Interviewer: The target is the protein translocase subunit SecB from Sphingobacteriaceae.
Target sequence: MSQTPSFQISEIFLLDSQFKREHKIDFQHPSFKNKVSIETDYNYNEENKILEITVLLNFSAGISNKKYISAKIIMVGIFNCSGDAQLSVEQFSKANGPAIMFPFLREHLASVSLKAGIKPILLPAINFIKLAAENKIKKIAPKPLK
Starting design sequence: SIYERFEEVLKRLKEKGYEEEAEQLAILMEEFLLAIKYKAPPRIIELNRRDIENYMDYVEEILDS

Computed backbone of the complex, before any changes:
Amino acid sequence: MSQTPSFQISEIFLLDSQFKREHKIDFQHPSFKNKVSIETDYNYNEENKILEITVLLNFSAGISNKKYISAKIIMVGIFNCSGDAQLSVEQFSKANGPAIMFPFLREHLASVSLKAGIKPILLPAINFIKLAAENKIKKIAPKPLK
Amino acid sequence: SIYERFEEVLKRLKEKGYEEEAEQLAILMEEFLLAIKYKAPPRIIELNRRDIENYMDYVEEILDS
């Protein structure tokens, strides 16, 4: 008899997916660079023990005064929670939940960029557990300065 | 098995000093194990498996070159 986990994902879906590219892209520009940011949030309904985790990705690529490629992707995961959780809802929502959801987001961005006729955009693996323990989730998506 | 291949590839990466690649592969395996632990749908677990296998294919080209 298998054990029911303290959190179990029941749904994962794409809430929003926006992708834009310019008709012409200068991939060879010496200042060409990518920007990635990832944000997470959660909402927990104590009455029915349902946890909603939201992961938002912003991606852009271009130069300082022109964005050649931009994307915004929002994924939602719905989790059923038991009353005997080893991790708190907050801890799970900051690390393990996003880590379970992220491969889906990674595949989606690669798929839409491929369909846009450019080299697939491949997001790196991200250690949400380590970054949550260090309270550095926003730092995994470097924000370009200047 | 994927676990046996993972251990072998991870060992080779560390032996040759590819620490960033070893960390990336380890995180992909952790994502896979978390998906299993929390009973993610089969399509998510299969996606994780493909991510690991694709990354191993990529780094093996580096290791074999």

Designer: Structures and changes in binding alike are a computational model's predictions; none of them has been observed in an experiment.

Interviewer: The first design has two replacements in the binder's helix 2: leucine 28 to aspartate and glutamate 30 to phenylalanine. What did the old residues do?

Designer: Leu28 packs against the target's Ala125, while Glu30 has no steady contact with the target. The new design ranks worse, so the starting design remains the working design. The model can't place either new side chain with confidence. Aspartate's negative charge probably suits a spot beside alanine poorly, but the pair can't be separated.

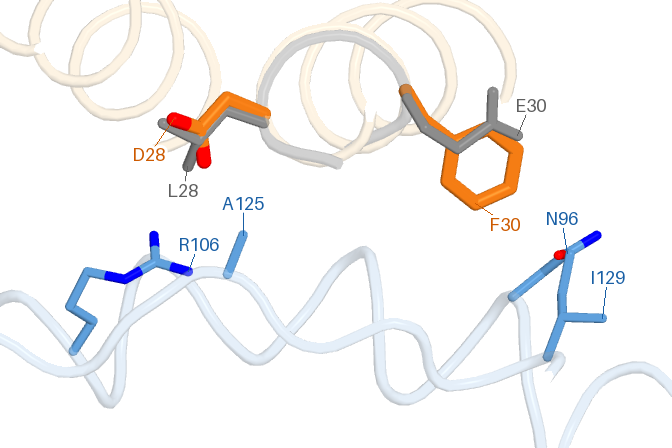
Leucine 28 to aspartate and glutamate 30 to phenylalanine, with old side chains gray, new ones orange and the target's Asn96, Arg106, Ala125 and Ile129 blue. Throughout, dashed lines are the polar contacts of just the one model drawn; only those that persist from model to model count as bonds in the text.

Interviewer: Next come glutamate 31 to asparagine, in helix 2, and proline 41 to serine, in the loop that follows it.

Designer: Glu31 packs on the target's Pro103 and forms a salt bridge with its Arg106. Pro41 only grazes the target's Ile9. With both replaced, the design is far less likely to bind, by the model, and is dropped. Neither new residue gets a trustworthy position. Asparagine has no charge to offer Arg106, which may account for part of the loss.

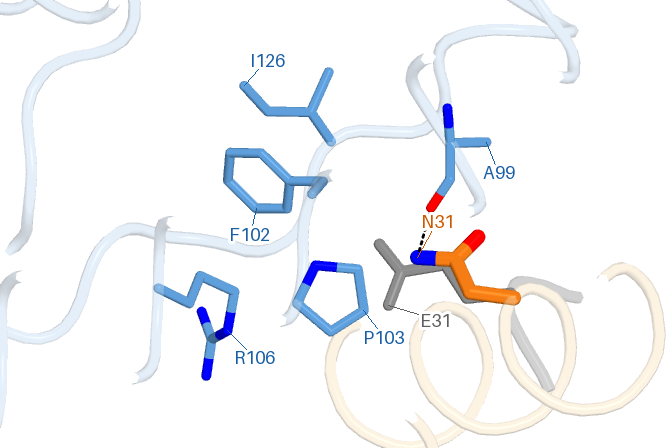
Glutamate 31 to asparagine, with the target's Ala99, Phe102, Pro103, Arg106 and Ile126.

Interviewer: Now helix 3: leucine 47 to tryptophan, together with aspartate 51 to leucine.

Designer: Leu47 packs against Pro103, Phe104 and Glu107 of the target, and Asp51 forms a second salt bridge with Arg106. This double replacement is predicted to impair binding, and the working design stands. Where the new side chains settle is uncertain. Leucine at 51 can't pair with a positive charge, a likely cost, though tryptophan's share remains unknown.

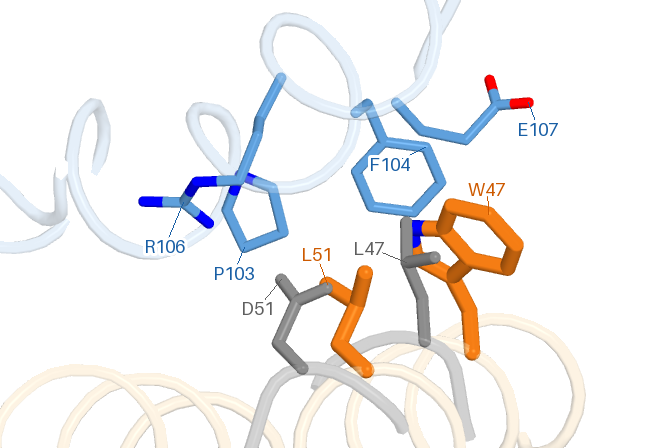
Leucine 47 to tryptophan and aspartate 51 to leucine, near the target's Pro103, Phe104, Arg106 and Glu107.

Interviewer: The following design changes both helices: glutamine 24 to valine in helix 2 and leucine 47 to glutamine in helix 3.

Designer: The side chain of Gln24 hydrogen-bonds to the backbone of the target's Ala125 and also packs on that residue. Leu47 has the same three neighbors as before. The result ranks worse, and neither replacement is kept. The model offers no reliable view of the new contacts. Valine's side chain can't hydrogen-bond, so that link is presumably lost; what the polar residue at 47 adds to the damage can't be told apart.

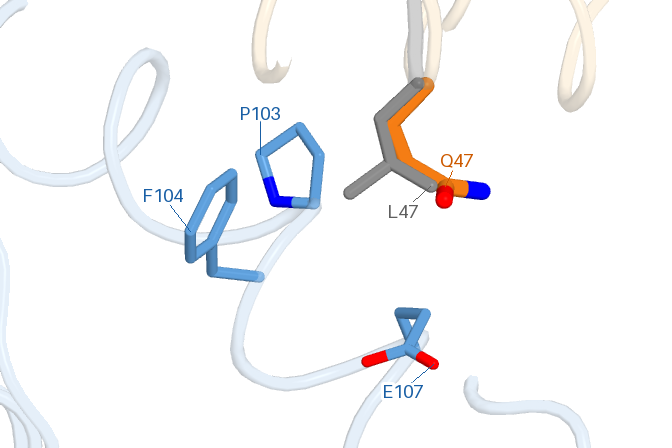
Leucine 47 to glutamine, facing the target's Pro103, Phe104 and Glu107.

Interviewer: What about two milder replacements in helix 2, leucine 28 to valine and leucine 34 to methionine?

Designer: Leu28 sits against the target's Ala125, and Leu34 against its Asn96. Even these conservative changes make the design less likely to bind, by the model, so both are set aside. Val28 makes only faint contact with Arg106 and Ala125. Met34, by contrast, reaches Asn96, Ala99 and Ile100, while elsewhere the binder's Pro41 packs on Ile9 and its Arg43 forms a salt bridge with the target's Glu11. Those gains don't explain the poorer ranking; valine's smaller size may be part of it.

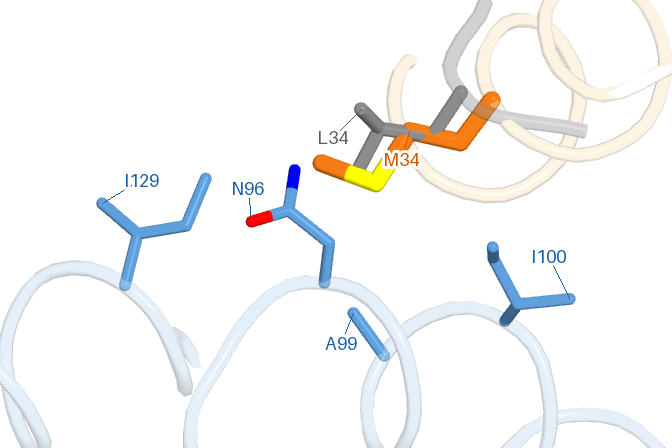
Leucine 34 to methionine, with the target's Asn96, Ala99, Ile100 and Ile129.

Interviewer: A single replacement follows, alanine 40 to arginine, in the loop between helices 2 and 3.

Designer: Ala40 lies close to the target's Ile9 and Ile100 but makes only light contact with them. Arginine there is predicted to impair binding severely, and alanine stays. The model doesn't settle on a dependable position for the new side chain. A long, charged residue is probably a poor neighbor for two isoleucines.

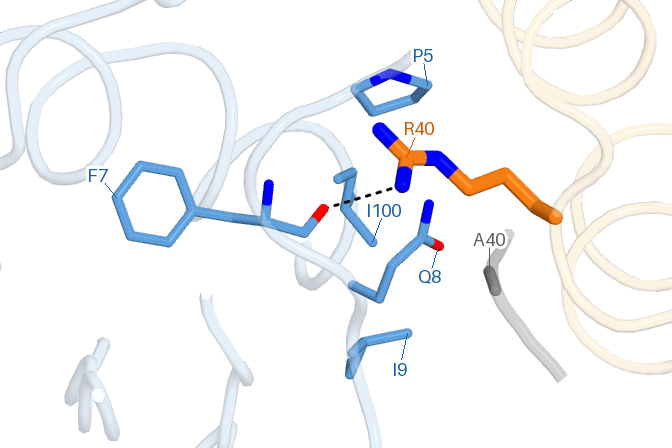
Alanine 40 to arginine, with the target's Pro5, Phe7, Gln8, Ile9 and Ile100.

Interviewer: Then leucine 34 to asparagine in helix 2, paired with asparagine 48 to phenylalanine in helix 3.

Designer: Leu34 packs on the target's Asn96, and the binder's Asn48 on Pro103. The design ranks far worse, leaving the working design untouched. Neither replacement is placed with any certainty. Asparagine gives up the greasy surface of leucine, a plausible loss, but the large ring at 48 could matter just as much.

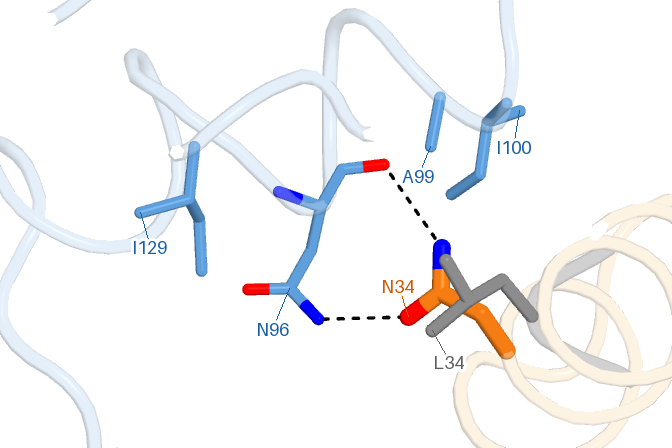
Leucine 34 to asparagine, with the target's Asn96, Ala99, Ile100 and Ile129.

Interviewer: Next, leucine 33 to valine in helix 2 and isoleucine 44 to leucine in helix 3.

Designer: Leu33 has no steady contact with the target, whereas Ile44 packs on its Ile12 and Phe104. This design ranks better, so both replacements are carried forward. Val33 still touches nothing steadily, and Leu44 now packs on Ile100. Position 44 stays nonpolar among nonpolar neighbors, which fits the result, but the contacts don't show why leucine beats isoleucine, or whether valine helps.

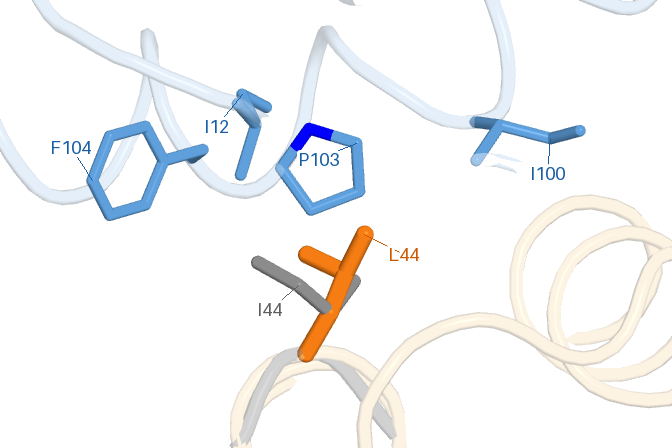
Isoleucine 44 to leucine, with the target's Ile12, Ile100, Pro103 and Phe104.

Interviewer: On that new working design, tyrosine 38 to isoleucine and lysine 39 to glutamate are made together, where helix 2 runs into the loop.

Designer: Tyr38 packs among the target's Phe7, Phe92 and Ile100; Lys39 lies against Gln8. By the model, the double replacement is much less likely to bind, and it is rejected. No firm contacts can be read for either new residue. Isoleucine lacks the aromatic ring that tyrosine sets among the phenylalanines, one likely reason, though the reversed charge at 39 may also count.

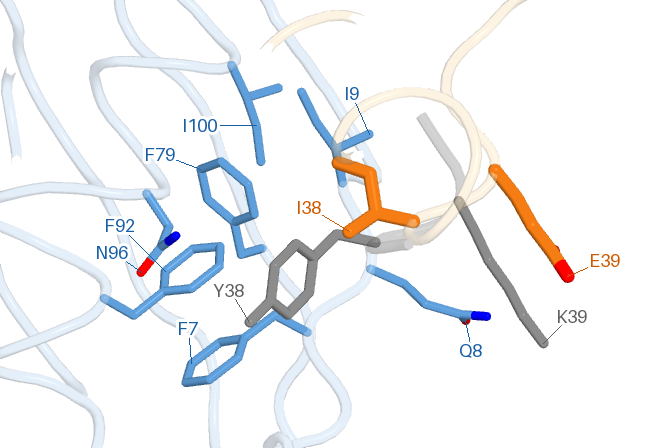
Tyrosine 38 to isoleucine and lysine 39 to glutamate, with the target's Phe7, Gln8, Ile9, Phe79, Phe92, Asn96 and Ile100.

Interviewer: Lysine 39 comes up again, this time alone, going to glycine.

Designer: Its contact is still the one with the target's Gln8. Replacing it with glycine is predicted to improve binding, and glycine 39 joins the working design. Only a slight touch on Ile9 remains, so added contact can't be the explanation. Perhaps the long, charged side chain was contributing little here.

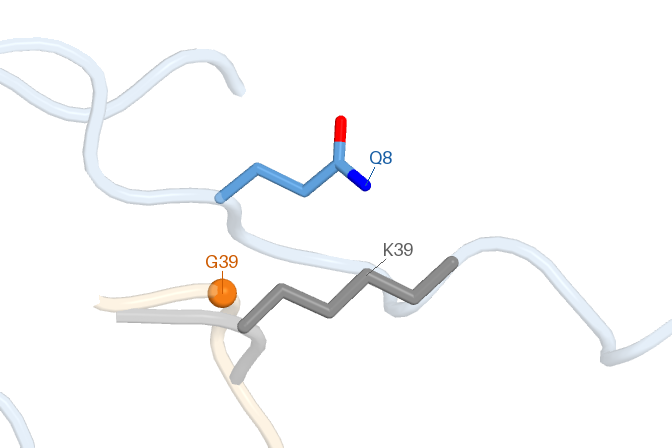
Lysine 39 to glycine, beside the target's Gln8.

Interviewer: Leucine 34 also returns, now going to histidine with nothing else altered.

Designer: In the current working design Leu34 packs on both Asn96 and Ile100 of the target. With histidine the design ranks far worse, and leucine is retained. His34 barely reaches the same two residues. Histidine is more polar than leucine, which probably suits the contact with Ile100 less well.

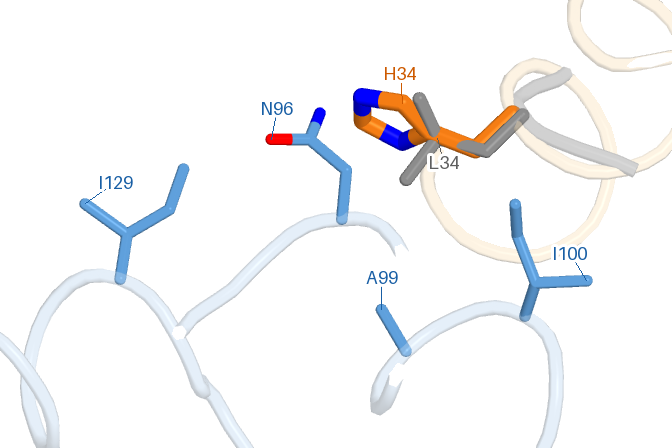
Leucine 34 to histidine, with the target's Asn96, Ala99, Ile100 and Ile129.

Interviewer: And glutamine 24 to tryptophan, again a lone replacement?

Designer: Gln24 holds the backbone of the target's Ala125 through its side chain and packs on the same residue. Tryptophan is predicted to impair binding by a wide margin, so glutamine stays. Yet Trp24 touches more of the target: Pro124, Ala125 and Lys143. The binder's Glu20 also gains a salt bridge with Lys143, and its Asn48 packs on Pro103. Against that, the hydrogen bond is gone and Leu28 no longer packs on Ala125. The bulky ring may be crowding its neighbor.

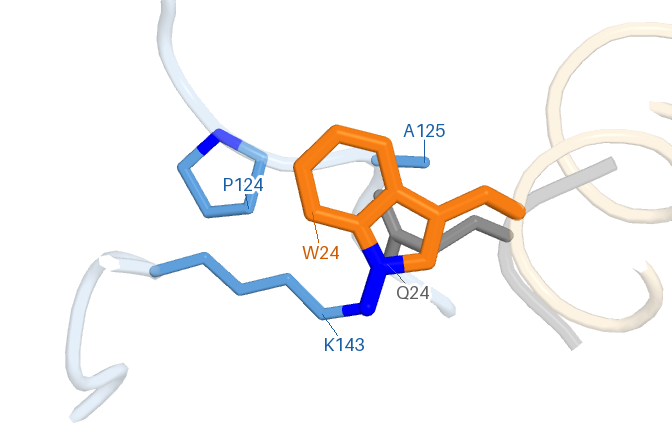
Glutamine 24 to tryptophan, with the target's Pro124, Ala125 and Lys143.

Interviewer: Two familiar positions in helix 2 now change together: glutamate 31 to threonine and tyrosine 38 to leucine.

Designer: Glu31 has its salt bridge with Arg106 and its packing on Pro103. Tyr38 packs on the target's Pro5, Phe7, Phe92 and Ile100, and its backbone hydrogen-bonds with the backbone of Ile9. The pair ranks far worse and goes no further. Thr31 turns to Ala99 and Ile100, without the salt bridge. Leu38 keeps the backbone bond and most of its packing, losing only Pro5. Ala35 and Leu44 of the binder gain contacts with Ile100 and Ile12, but Gln24 loses its hydrogen bond and Ile27 its packing on Ile126. The missing charge at 31 is a reasonable suspect, not a proven one.

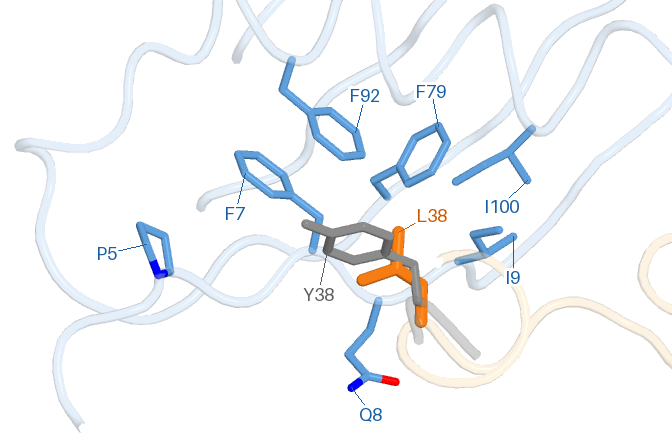
Tyrosine 38 to leucine, with the target's Pro5, Phe7, Gln8, Ile9, Phe79, Phe92 and Ile100.

Interviewer: Next, glutamine 24 to asparagine with leucine 47 to arginine.

Designer: Gln24 bonds to and packs on Ala125, as before, and Leu47 covers Pro103, Phe104 and Glu107. This design is far less likely to bind, by the model, and both old residues remain. Asn24 still packs on Ala125 but lacks the hydrogen bond; Arg47 keeps only Glu107. Leu28 also loses Ala125, and Asp51 its salt bridge with Arg106. Trading a greasy side chain for a charged one at 47 probably hurts, though asparagine may share the blame.

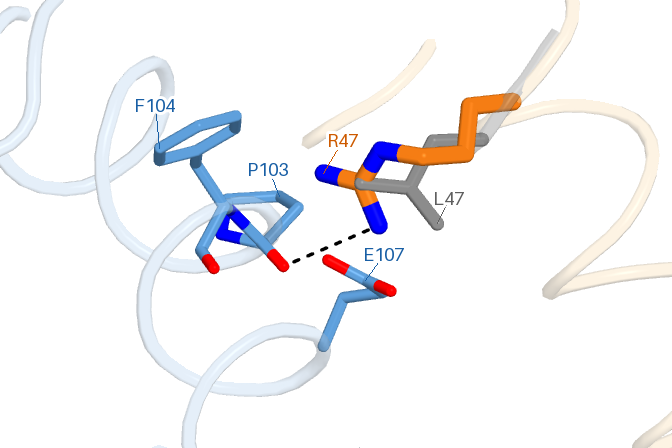
Leucine 47 to arginine, with the target's Pro103, Phe104 and Glu107.

Interviewer: Isoleucine 27 to leucine, in helix 2, is a much subtler replacement.

Designer: Ile27 packs on the target's Ala125, Ile126 and Asn127. The leucine version ranks better and becomes the working design. Leu27 contacts the same three residues, while Gln24 loses its hydrogen bond and Leu47 its packing on Pro103. The contacts don't account for the improvement; all they show is that a nonpolar residue of equal size is well accommodated.

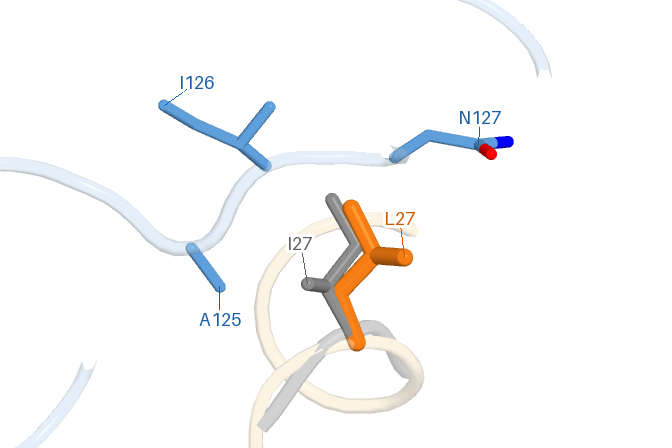
Isoleucine 27 to leucine, with the target's Ala125, Ile126 and Asn127.

Interviewer: What does lysine 11 to arginine do, over in the binder's helix 1?

Designer: Lys11 has no steady contact with the target. The model sees essentially no change in binding, and lysine is kept. Arg11 has no steady contact either. Since the positive charge is also preserved, a neutral result is unsurprising.

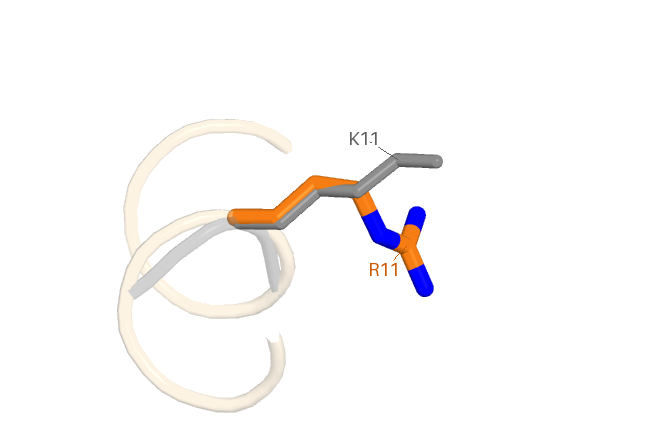
Lysine 11 to arginine, with no target residue close enough to be drawn.

Interviewer: Then glutamate 30 to asparagine in helix 2, along with asparagine 48 to alanine in helix 3.

Designer: Glu30 has no steady partner on the target, and the binder's Asn48 barely meets Pro103. Together the replacements make the design more likely to bind, by the model, and both are carried forward. Asn30 remains without a steady contact, but Ala48 packs on Pro103. Gln24 regains its hydrogen bond to Ala125, and Leu47 its packing on Pro103. A small, nonpolar residue plausibly suits the proline, though asparagine 30 could also contribute.

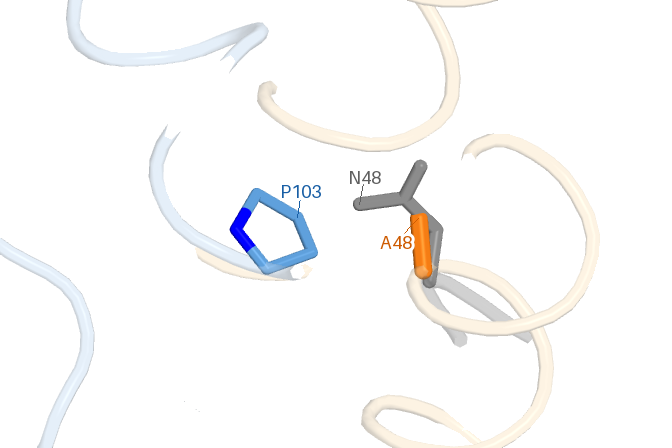
Asparagine 48 to alanine, beside the target's Pro103.

Interviewer: Glutamate 23 to aspartate, in helix 2, keeps the charge but shortens the side chain.

Designer: Glu23 just brushes the target's Asn127. The new design ranks about the same, and glutamate stays in place. Asp23 has no steady contact. So little was touching there that a shorter side chain probably has little to lose.

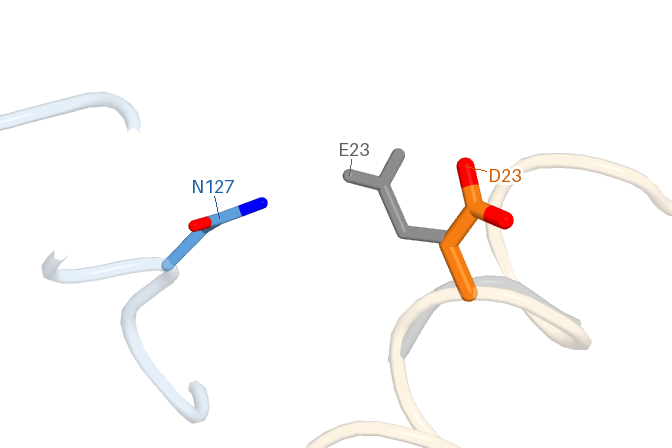
Glutamate 23 to aspartate, near the target's Asn127.

Interviewer: Glutamate 31 changes once more, by itself, to proline.

Designer: Glu31 still combines packing on Pro103 with the salt bridge to Arg106. Proline ranks worse, so glutamate is kept. Pro31 packs on Ala99 and Pro103, but the salt bridge disappears. Nearby, Gln24 loses contact with Pro124 and Leu44 with Pro103. An uncharged residue can't pair with Arg106, the likeliest reason.

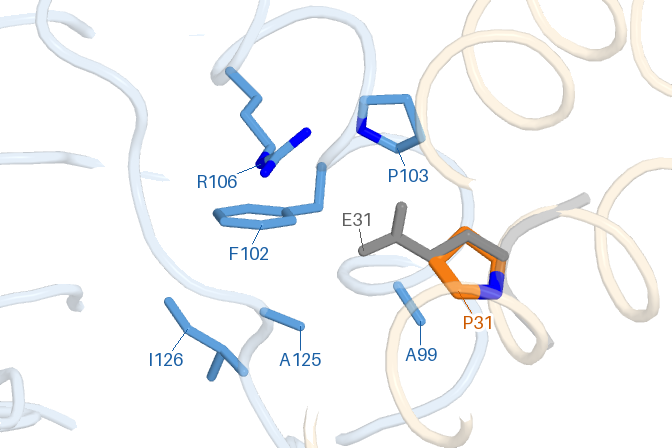
Glutamate 31 to proline, with the target's Ala99, Phe102, Pro103, Arg106, Ala125 and Ile126.

Interviewer: Which design comes out on top?

Designer: The working design holding leucine 27, asparagine 30, valine 33, glycine 39, leucine 44 and alanine 48 is the overall best. It ranks far better than the starting design.
Final design sequence: SIYERFEEVLKRLKEKGYEEEAEQLALLMNEFVLAIKYGAPPRLIELARRDIENYMDYVEEILDS

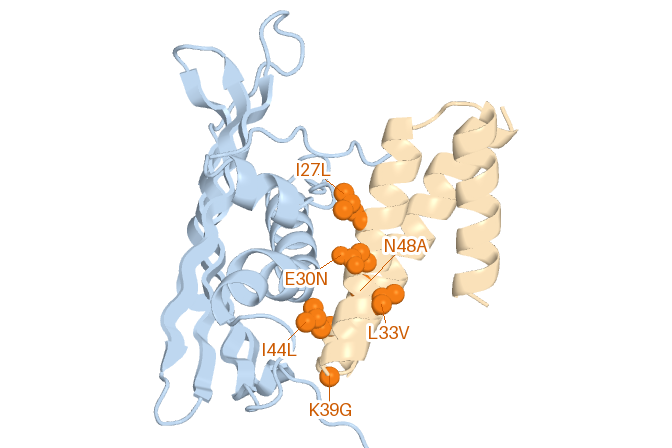
The whole final complex, with the target pale blue, the binder pale orange and the side chains that differ from the start shown as orange spheres.

Interviewer: What, then, does this target want from a binder?

Designer: The predictions favor nonpolar side chains where helices 2 and 3 meet the target. Leucine suits 27, 34 and 44, and looks best kept at 28 and 47, though those last two were only ever replaced alongside something else. Position 48 seems to favor small alanine against Pro103. Arg106 calls for negative charge: keep glutamate 31, since no uncharged substitute holds up, and probably aspartate 51. Glutamine 24 is worth keeping for its hydrogen bond to Ala125; extra contacts from tryptophan don't compensate. Tyrosine 38 appears valuable among the phenylalanines, again with doubt because its replacements came in pairs. In the loop, glycine is favored at 39 and small alanine at 40. Avoid polar residues at 34, bulk at 24 and a large charged side chain at 40. Above all, don't judge a replacement by its number of contacts alone.